User: The target is a DUF4440 domain-containing protein.

Target sequence: MTDAIKKLFEEYEKAFNALEVEKQVALFAEHFISAGPLGSIALGRDEFARMAGKAAQFYRSVGQTSVKILRMDETAISGEYSMVKVRWGATFAKTGNKLIEFDVTYFIQKTGPEPKIIMFIAHQDEERAMKELGLLG

Starting minibinder: QTRMERRLDAFDRYMDRLIALAEAAPPLSEPMQRIVELVPGSNLAEVLLVAQRIVDELDIDEDGRPRRRR

Backbone model:
């Protein structure tokens, strides 16, 4: 694990836990790709800040009590790029603090003064999950 | 209004719906508890790809209960 990568994700974990949206967004490149089973989309920081702000309102409404990195594995791609697989764990008061785990794979660009997230891939298929709950047709 | 702006507006409506449901009915209904367990693993940007459909098809009532199935 590269020290710079470890520090980046320590900052991300702290910002996510505190719901500090500007600090979360600052860890991302000015433009980056979000991807998952439903496809991919290119985003700017302003667009992400808007989305993260709304997500923070939701997490407050359900009583977020903890967000932690449970496991993190770095694979260097080159001197300039790393892939980092992260397993997150979250708890919310309104669900009785049940531990909710999910995986995200991040791609980090190390060529600038600080490492930045340039892409992330969520592993969960939200459409399938919503259909299984009976909330989508 | 651009395509991205429409997607962000739909995403905002989706999240506002969830926030309203989470605040309106303590304790949370069983469907809302399952949604809360799902949301952290959802890629919020990925939701933009389907946000309008999710908003139009989110099948729970004002109290957070499932409506009839189709």
């Amino acid at each position: 694990m590269t020290d710079a990568i470890k520090k980046l994700f320590e900052e991300y974990e702290k910002a996510f836990n505190a719901l500090e949206v500007e600090k979360q967004v600052a860890l991302f490149a000015e433009h980056f790709i979000s991807a998952g089973p439903l496809g991919s989309i290119a985003l700017g920081r302003d667009e992400f800040a808007r989305m993260a702000g709304k997500a923070a309102q939701f997490y407050r409404s359900v009583g977020q009590t903890s967000v932690k990195i449970l496991r993190m594995d770095e694979t260097a791609i080159s001197g300039e790029y790393s892939m980092v697989k992260v397993r997150w764990g979250a708890t919310f008061a309104k669900t009785g603090n049940k531990l909710i785990e999910f995986d995200v794979t991040y791609f980090i660009q190390k060529t600038g003064p600080e490492p930045k997230i340039i892409m992330f891939i969520a592993h969960q298929d939200e459409e399938r999950a919503m259909k299984e709950l009976g909330l989508l047709g | 209004q651009t395509r991205m702006e429409r997607r962000l507006d739909a995403f905002d409506r989706y999240m506002d719906r969830l926030i309203a449901l989470a605040e309106a009915a303590p304790p949370l209904s069983e469907p809302m508890q399952r949604i809360v367990e799902l949301v952290p693993g959802s890629n919020l940007a990925e939701v933009l790809l389907v946000a309008q459909r999710i908003v139009d098809e989110l099948d729970i009532d004002e109290d957070g209960r499932p409506r009839r199935r189709r």

All structures and outcomes here are computed predictions, with nothing measured in a lab.

The first candidate makes M4A and F11L. Binder Met4 rests against target Ile41 and Glu47, and Phe11 against target Met51 and Lys54. What happens?

Advisor: It ranks far lower than the start and sits differently on the target. Ala4 only grazes target Ile41, and Leu11 keeps just Met51. Shrinking both side chains probably costs the first helix useful packing.

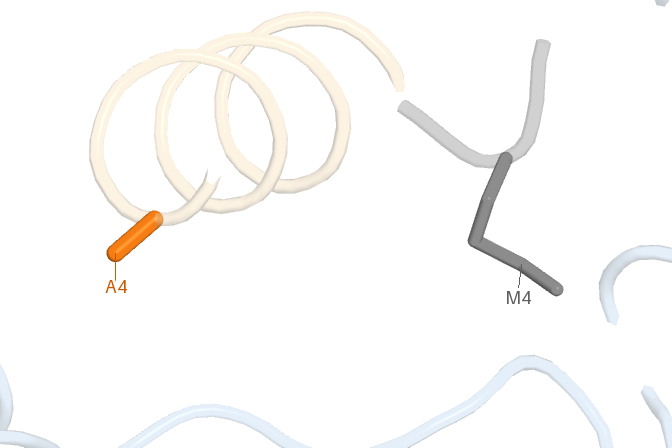
M4A, with the old binder overlaid on the new pose and no target residue close enough to draw; close-ups show old side chains gray, new ones orange and target residues blue. Here and below, any dashes link polar atoms that lie close in one sampled model; only those that persist from model to model count as bonds in the text.

User: What about P40V with L44G? Binder Pro40 meets target Phe92 and Phe102, while Leu44, in a loop, meets target Met51 and Ala55.

Advisor: The pair is expected to hurt badly, and the binder cannot be placed reliably. Losing leucine's hydrophobic side chain is a plausible cause, though neither edit is isolated.

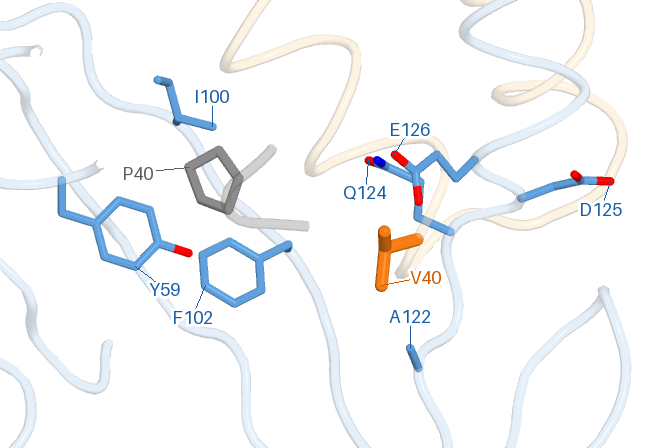
P40V overlaid on the earlier pose, near target Tyr59, Ile100 and Phe102.

User: And S42N with L49N? Binder Ser42 hydrogen-bonds to target Glu126, and Leu49, on the third helix, lies along target Leu38 through Ile41.

Advisor: This candidate greatly underperforms the start in silico, leaving its position uncertain. Polar asparagine may suit the largely nonpolar stretch under Leu49 poorly.

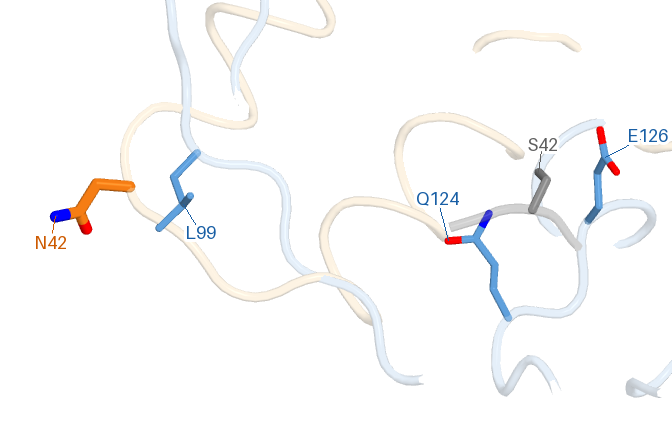
S42N on the earlier pose, with target Leu99, Gln124 and Glu126.

User: Binder Asp9 forms a salt bridge with target Arg50, and Val39 touches target Phe58 and Tyr59. How do D9W and V39I fare?

Advisor: They are predicted to destabilize the complex severely, and no dependable arrangement emerges. Tryptophan cannot keep the salt bridge, and isoleucine might crowd the aromatic rings.

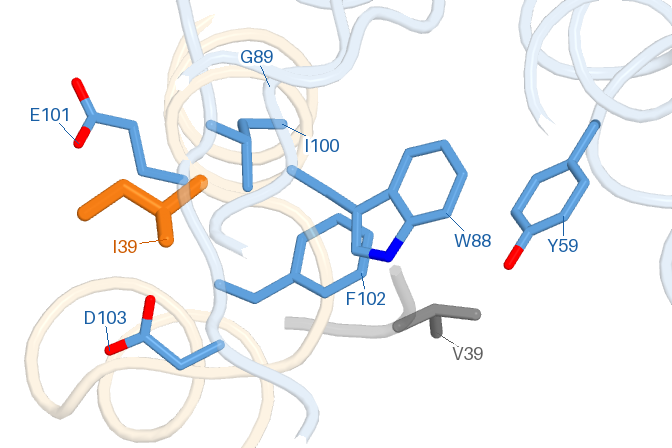
V39I on the earlier pose, with target Tyr59, Trp88 and Phe102.

User: What of D16M with P40V? Binder Asp16 pairs with target Lys54, and Pro40 sits against target Phe92 and Phe102.

Advisor: The candidate ranks far below the start, with no trustworthy contacts to read. Losing the charge pair could contribute, but the two effects cannot be separated.

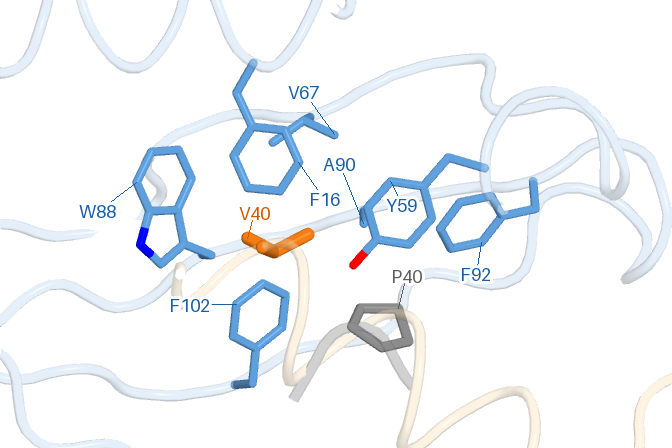
P40V on the earlier pose, with target Tyr59, Phe92 and Phe102.

User: Next are A22I and L44R. Binder Ala22 hydrogen-bonds through its backbone to target Lys94, and Leu44 covers target Met51 and Ala55.

Advisor: The modelled interface deteriorates sharply, and the binder's placement is unresolved. Arginine's charge probably fits poorly on that hydrophobic patch, although added bulk at position 22 may also matter.

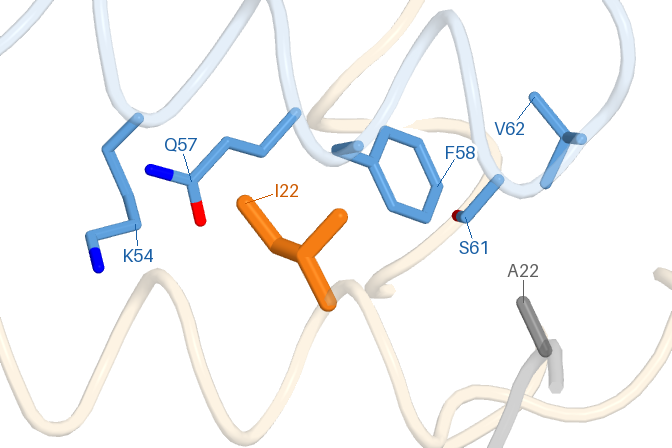
A22I on the earlier pose, with target Phe58, Ser61 and Val62.

User: How about L28V and R53K? Binder Leu28, in a loop, brushes target Lys94, and Arg53 forms a salt bridge with target Glu127.

Advisor: These are expected to hurt greatly, so the start remains the current lead. No reliable pose results, and the old contacts do not explain why such conservative edits cost so much.

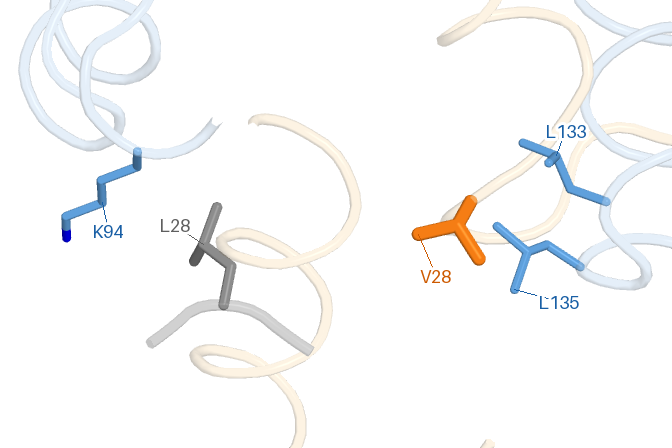
L28V on the earlier pose, with target Lys94, Leu133 and Leu135.

User: Now Y14L, N43L and E46Q. Binder Tyr14 skims target Glu126 and Met130. Asn43 hydrogen-bonds to target Ser34 and Ala35 and touches Phe120 and Ala122, while Glu46 contacts target Gly36 and Leu38.

Advisor: This candidate outperforms the start in silico and becomes the current lead, carrying all three edits forward. Leu14 reaches target Leu135, Leu43 has no consistent partner, and Gln46 hydrogen-bonds to the backbone of target Gln124 and rests on Glu126. Binder Leu38 and Val50 gain target Glu126 and Leu136, respectively. Removing a negative charge near Glu126 may help, but no edit can take sole credit.

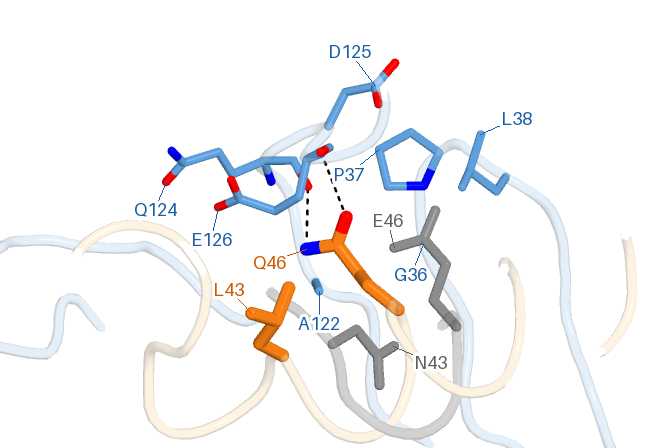
E46Q and N43L, with target Gly36, Leu38, Gln124 and Glu126.

User: What do R34K and R53G do? Binder Arg34 lightly touches target Leu133, and Arg53 pairs with target Glu127.

Advisor: The candidate ranks about level with the current lead, which stays. Lys34 gains a salt bridge to target Glu132, Gly53 makes no lasting contact, and binder Arg7 loses target Ile41. One charge pair may compensate for the other.

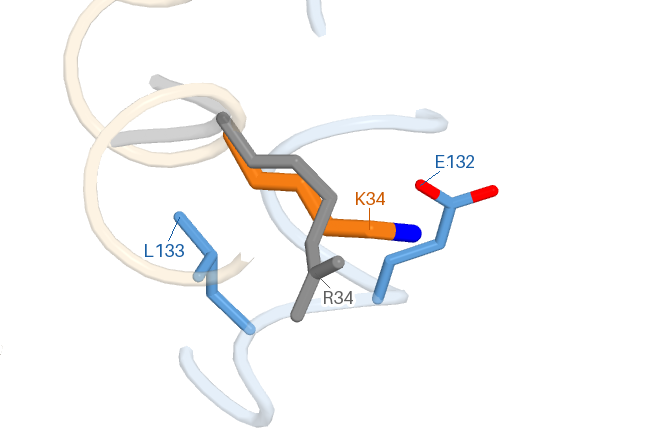
R34K, with target Glu132 and Leu133.

User: And L18N with L38I? Binder Leu18 touches target Phe58, while binder Leu38, on the second helix, spans target Glu126, Ala129, Met130 and Leu133.

Advisor: Together they are predicted to destabilize the complex strongly. Asn18 still meets Phe58, but binder Ile38 loses Met130 and Leu133, and binder Val50 also loses Met130. Reduced hydrophobic coverage and a polar group against Phe58 are likely costs.

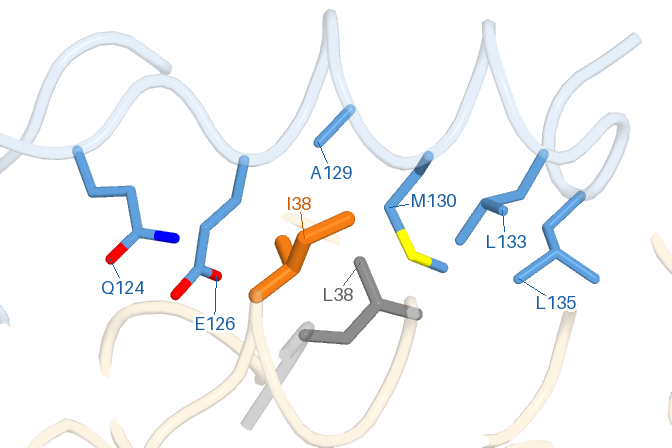
L38I, with target Glu126, Ala129, Met130 and Leu133.

User: Consider L8K, R34A and L48F. Binder Leu8 contacts target Glu47, Arg50 and Met51; Arg34 grazes target Leu133; Leu48 covers target Ile41, Leu43 and Met51.

Advisor: This ranks far lower than the current lead. Lys8 keeps only Glu47, now as a salt bridge, Phe48 loses target Leu43, and binder Met4, Arg7 and Val50 shed contacts. Lost packing apparently outweighs the gains, which include Ala34 on target Leu133 and binder Met32 on target Phe58.

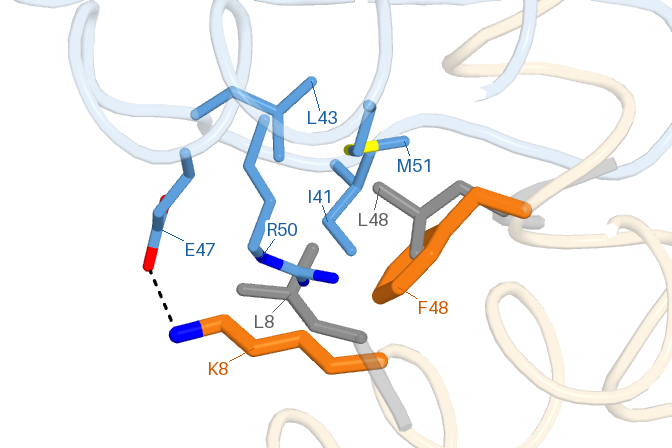
L8K and L48F, with target Ile41, Leu43, Glu47 and Met51.

User: What about F11D and E37L? Binder Phe11 lies on target Met51 and Lys54, and Glu37 on target Ile100.

Advisor: The candidate underperforms heavily in silico, without a credible placement. Replacing an aromatic ring with a charge beside Met51 may be responsible, consistent with the earlier candidate containing F11L.

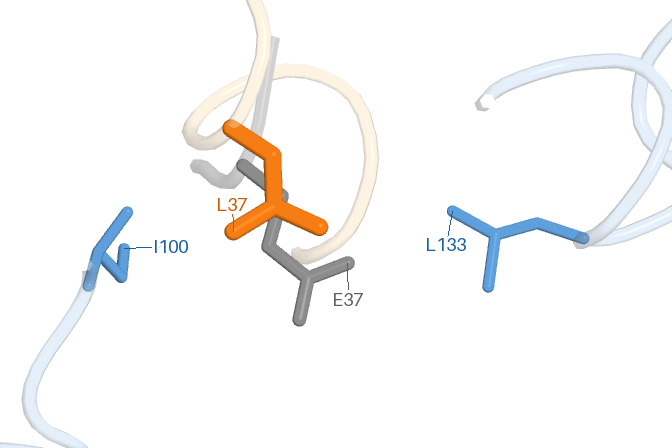
E37L, with target Ile100 and Leu133.

User: And E37I with G41M? Binder Glu37 touches target Ile100, while Gly41 just reaches target Phe16, Tyr59 and Phe102.

Advisor: The modelled interface deteriorates. Ile37 keeps Ile100, and Met41 reaches target Tyr12, Phe16, Phe48 and Ala52. Binder Leu18 and Pro31 gain contacts, but binder Met4 and Leu38 lose target Leu43 and Met130, respectively. Accommodating methionine may shift the binder unfavorably.

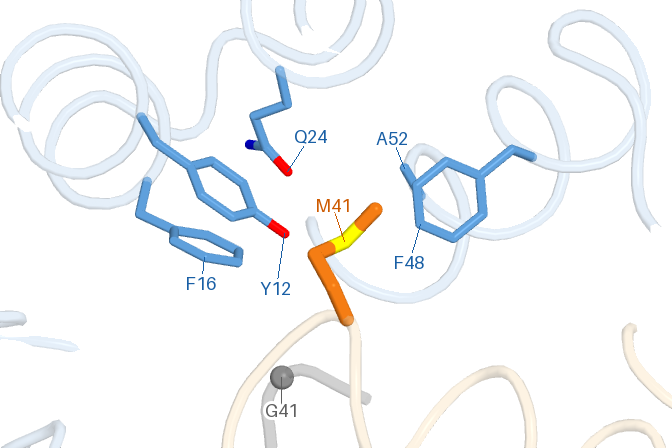
G41M, with the old binder overlaid on the new pose, near target Tyr12, Phe16, Phe48 and Ala52.

User: How do L18F and Q52A compare? Binder Leu18 rests on target Phe58, and Gln52 skims target Ser40 and Ile41.

Advisor: They rank lower than the current lead, although Phe18 adds target Met130 and Leu135. Ala52 has no stable contact, binder Arg7 loses Ile41, and binder Arg53 approaches target Lys131. Repulsion between those like charges may offset the extra packing.

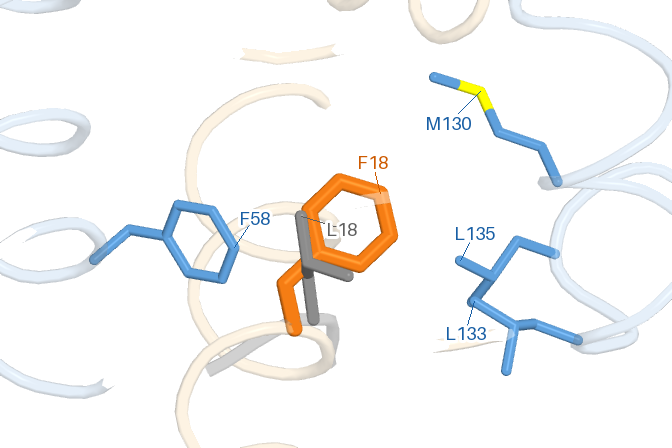
L18F, with target Phe58, Met130 and Leu135.

User: What about L21R and L43G? Binder Leu21 brushes target Leu133 and Leu135, and binder Leu43 has no regular partner.

Advisor: The modelled interface improves, and both edits join the current lead. Arg21 makes no persistent contact, while Gly43 grazes target Ser34, Phe48, Phe120 and Ala122. Binder Asp16, Pro40 and Ser42 gain packing on target Lys54, Tyr59 and Glu126, respectively, though Met4 loses target Leu43. A more flexible, less bulky loop may let its neighbors settle closer.

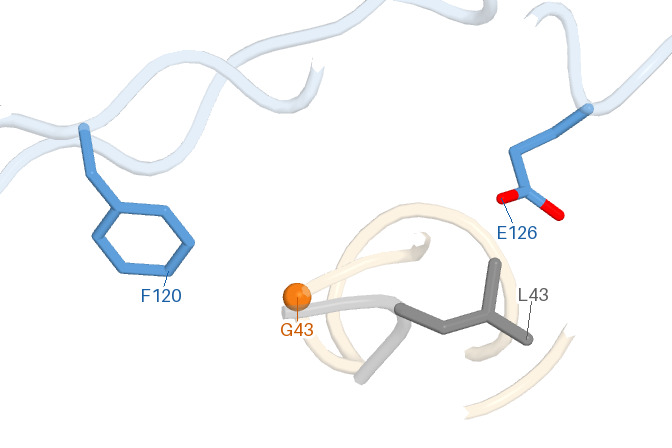
L43G, with target Phe120 and Glu126.

User: And E23D with P40V? Binder Glu23 touches target Ser61, and Pro40 meets target Tyr59, Phe92 and Phe102.

Advisor: The pair is predicted to stabilize the complex, and both edits are kept. Asp23 hydrogen-bonds to Ser61 and Val40 retains the aromatic contacts, while binder Ser42 and Ile54 lose target Glu126 and Leu135, respectively. The new hydrogen bond may contribute. The earlier setbacks with P40V probably reflect its partner edits or the different background.

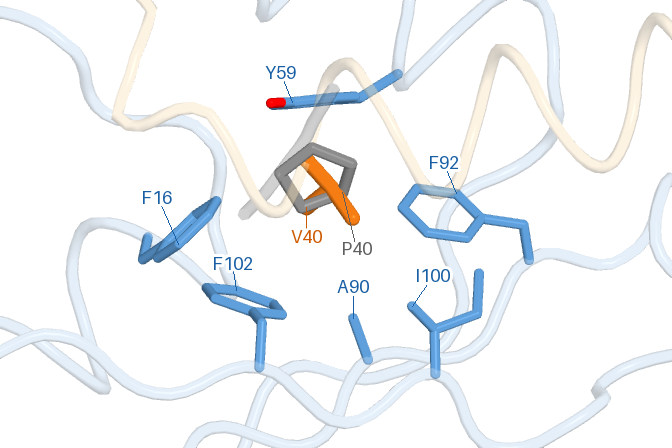
P40V, with target Tyr59, Phe92 and Phe102.

User: Which design ranks highest, and what does this target want?

Advisor: That last candidate, which ranks far above the start and carries Y14L, L21R, E23D, P40V, N43G and E46Q.

Final sequence: QTRMERRLDAFDRLMDRLIARADAAPPLSEPMQRIVELVVGSGLAQVLLVAQRIVDELDIDEDGRPRRRR

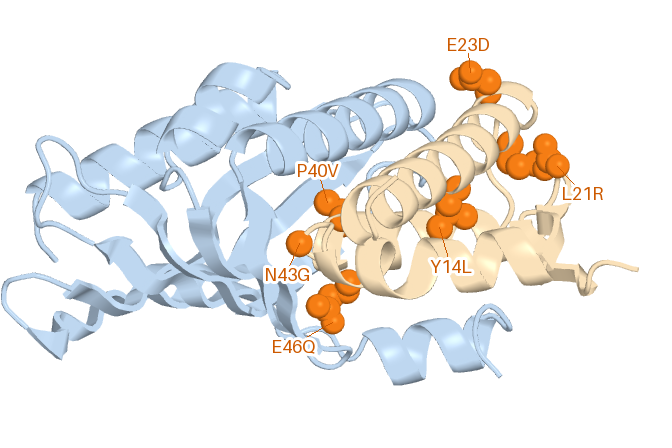
The final complex, with the target pale blue, the binder pale orange and side chains that differ from the start as orange spheres.

The predictions favor broad hydrophobic coverage, although grouped edits leave individual preferences uncertain. Binder Leu8, Phe11, Leu44 and Leu48 surround target Met51. Binder Met15, Leu18, Ile19, Val36, Val39 and Val40 cover the target's aromatic patch of Phe58, Tyr59, Phe92 and Phe102. Binder Leu38 and Val50 meet target Met130, and Leu49 meets target Ile41.

Around this core, they favor acidic side chains at binder positions 9, 12 and 16 facing target Arg50 and Lys54, a short hydrogen-bonding group at 23, glycine at 43 and neutral glutamine at 46. They disfavor candidates that shrink core side chains, make them polar or charged, or add bulk at binder positions 18, 41 or 48, even when new contacts appear.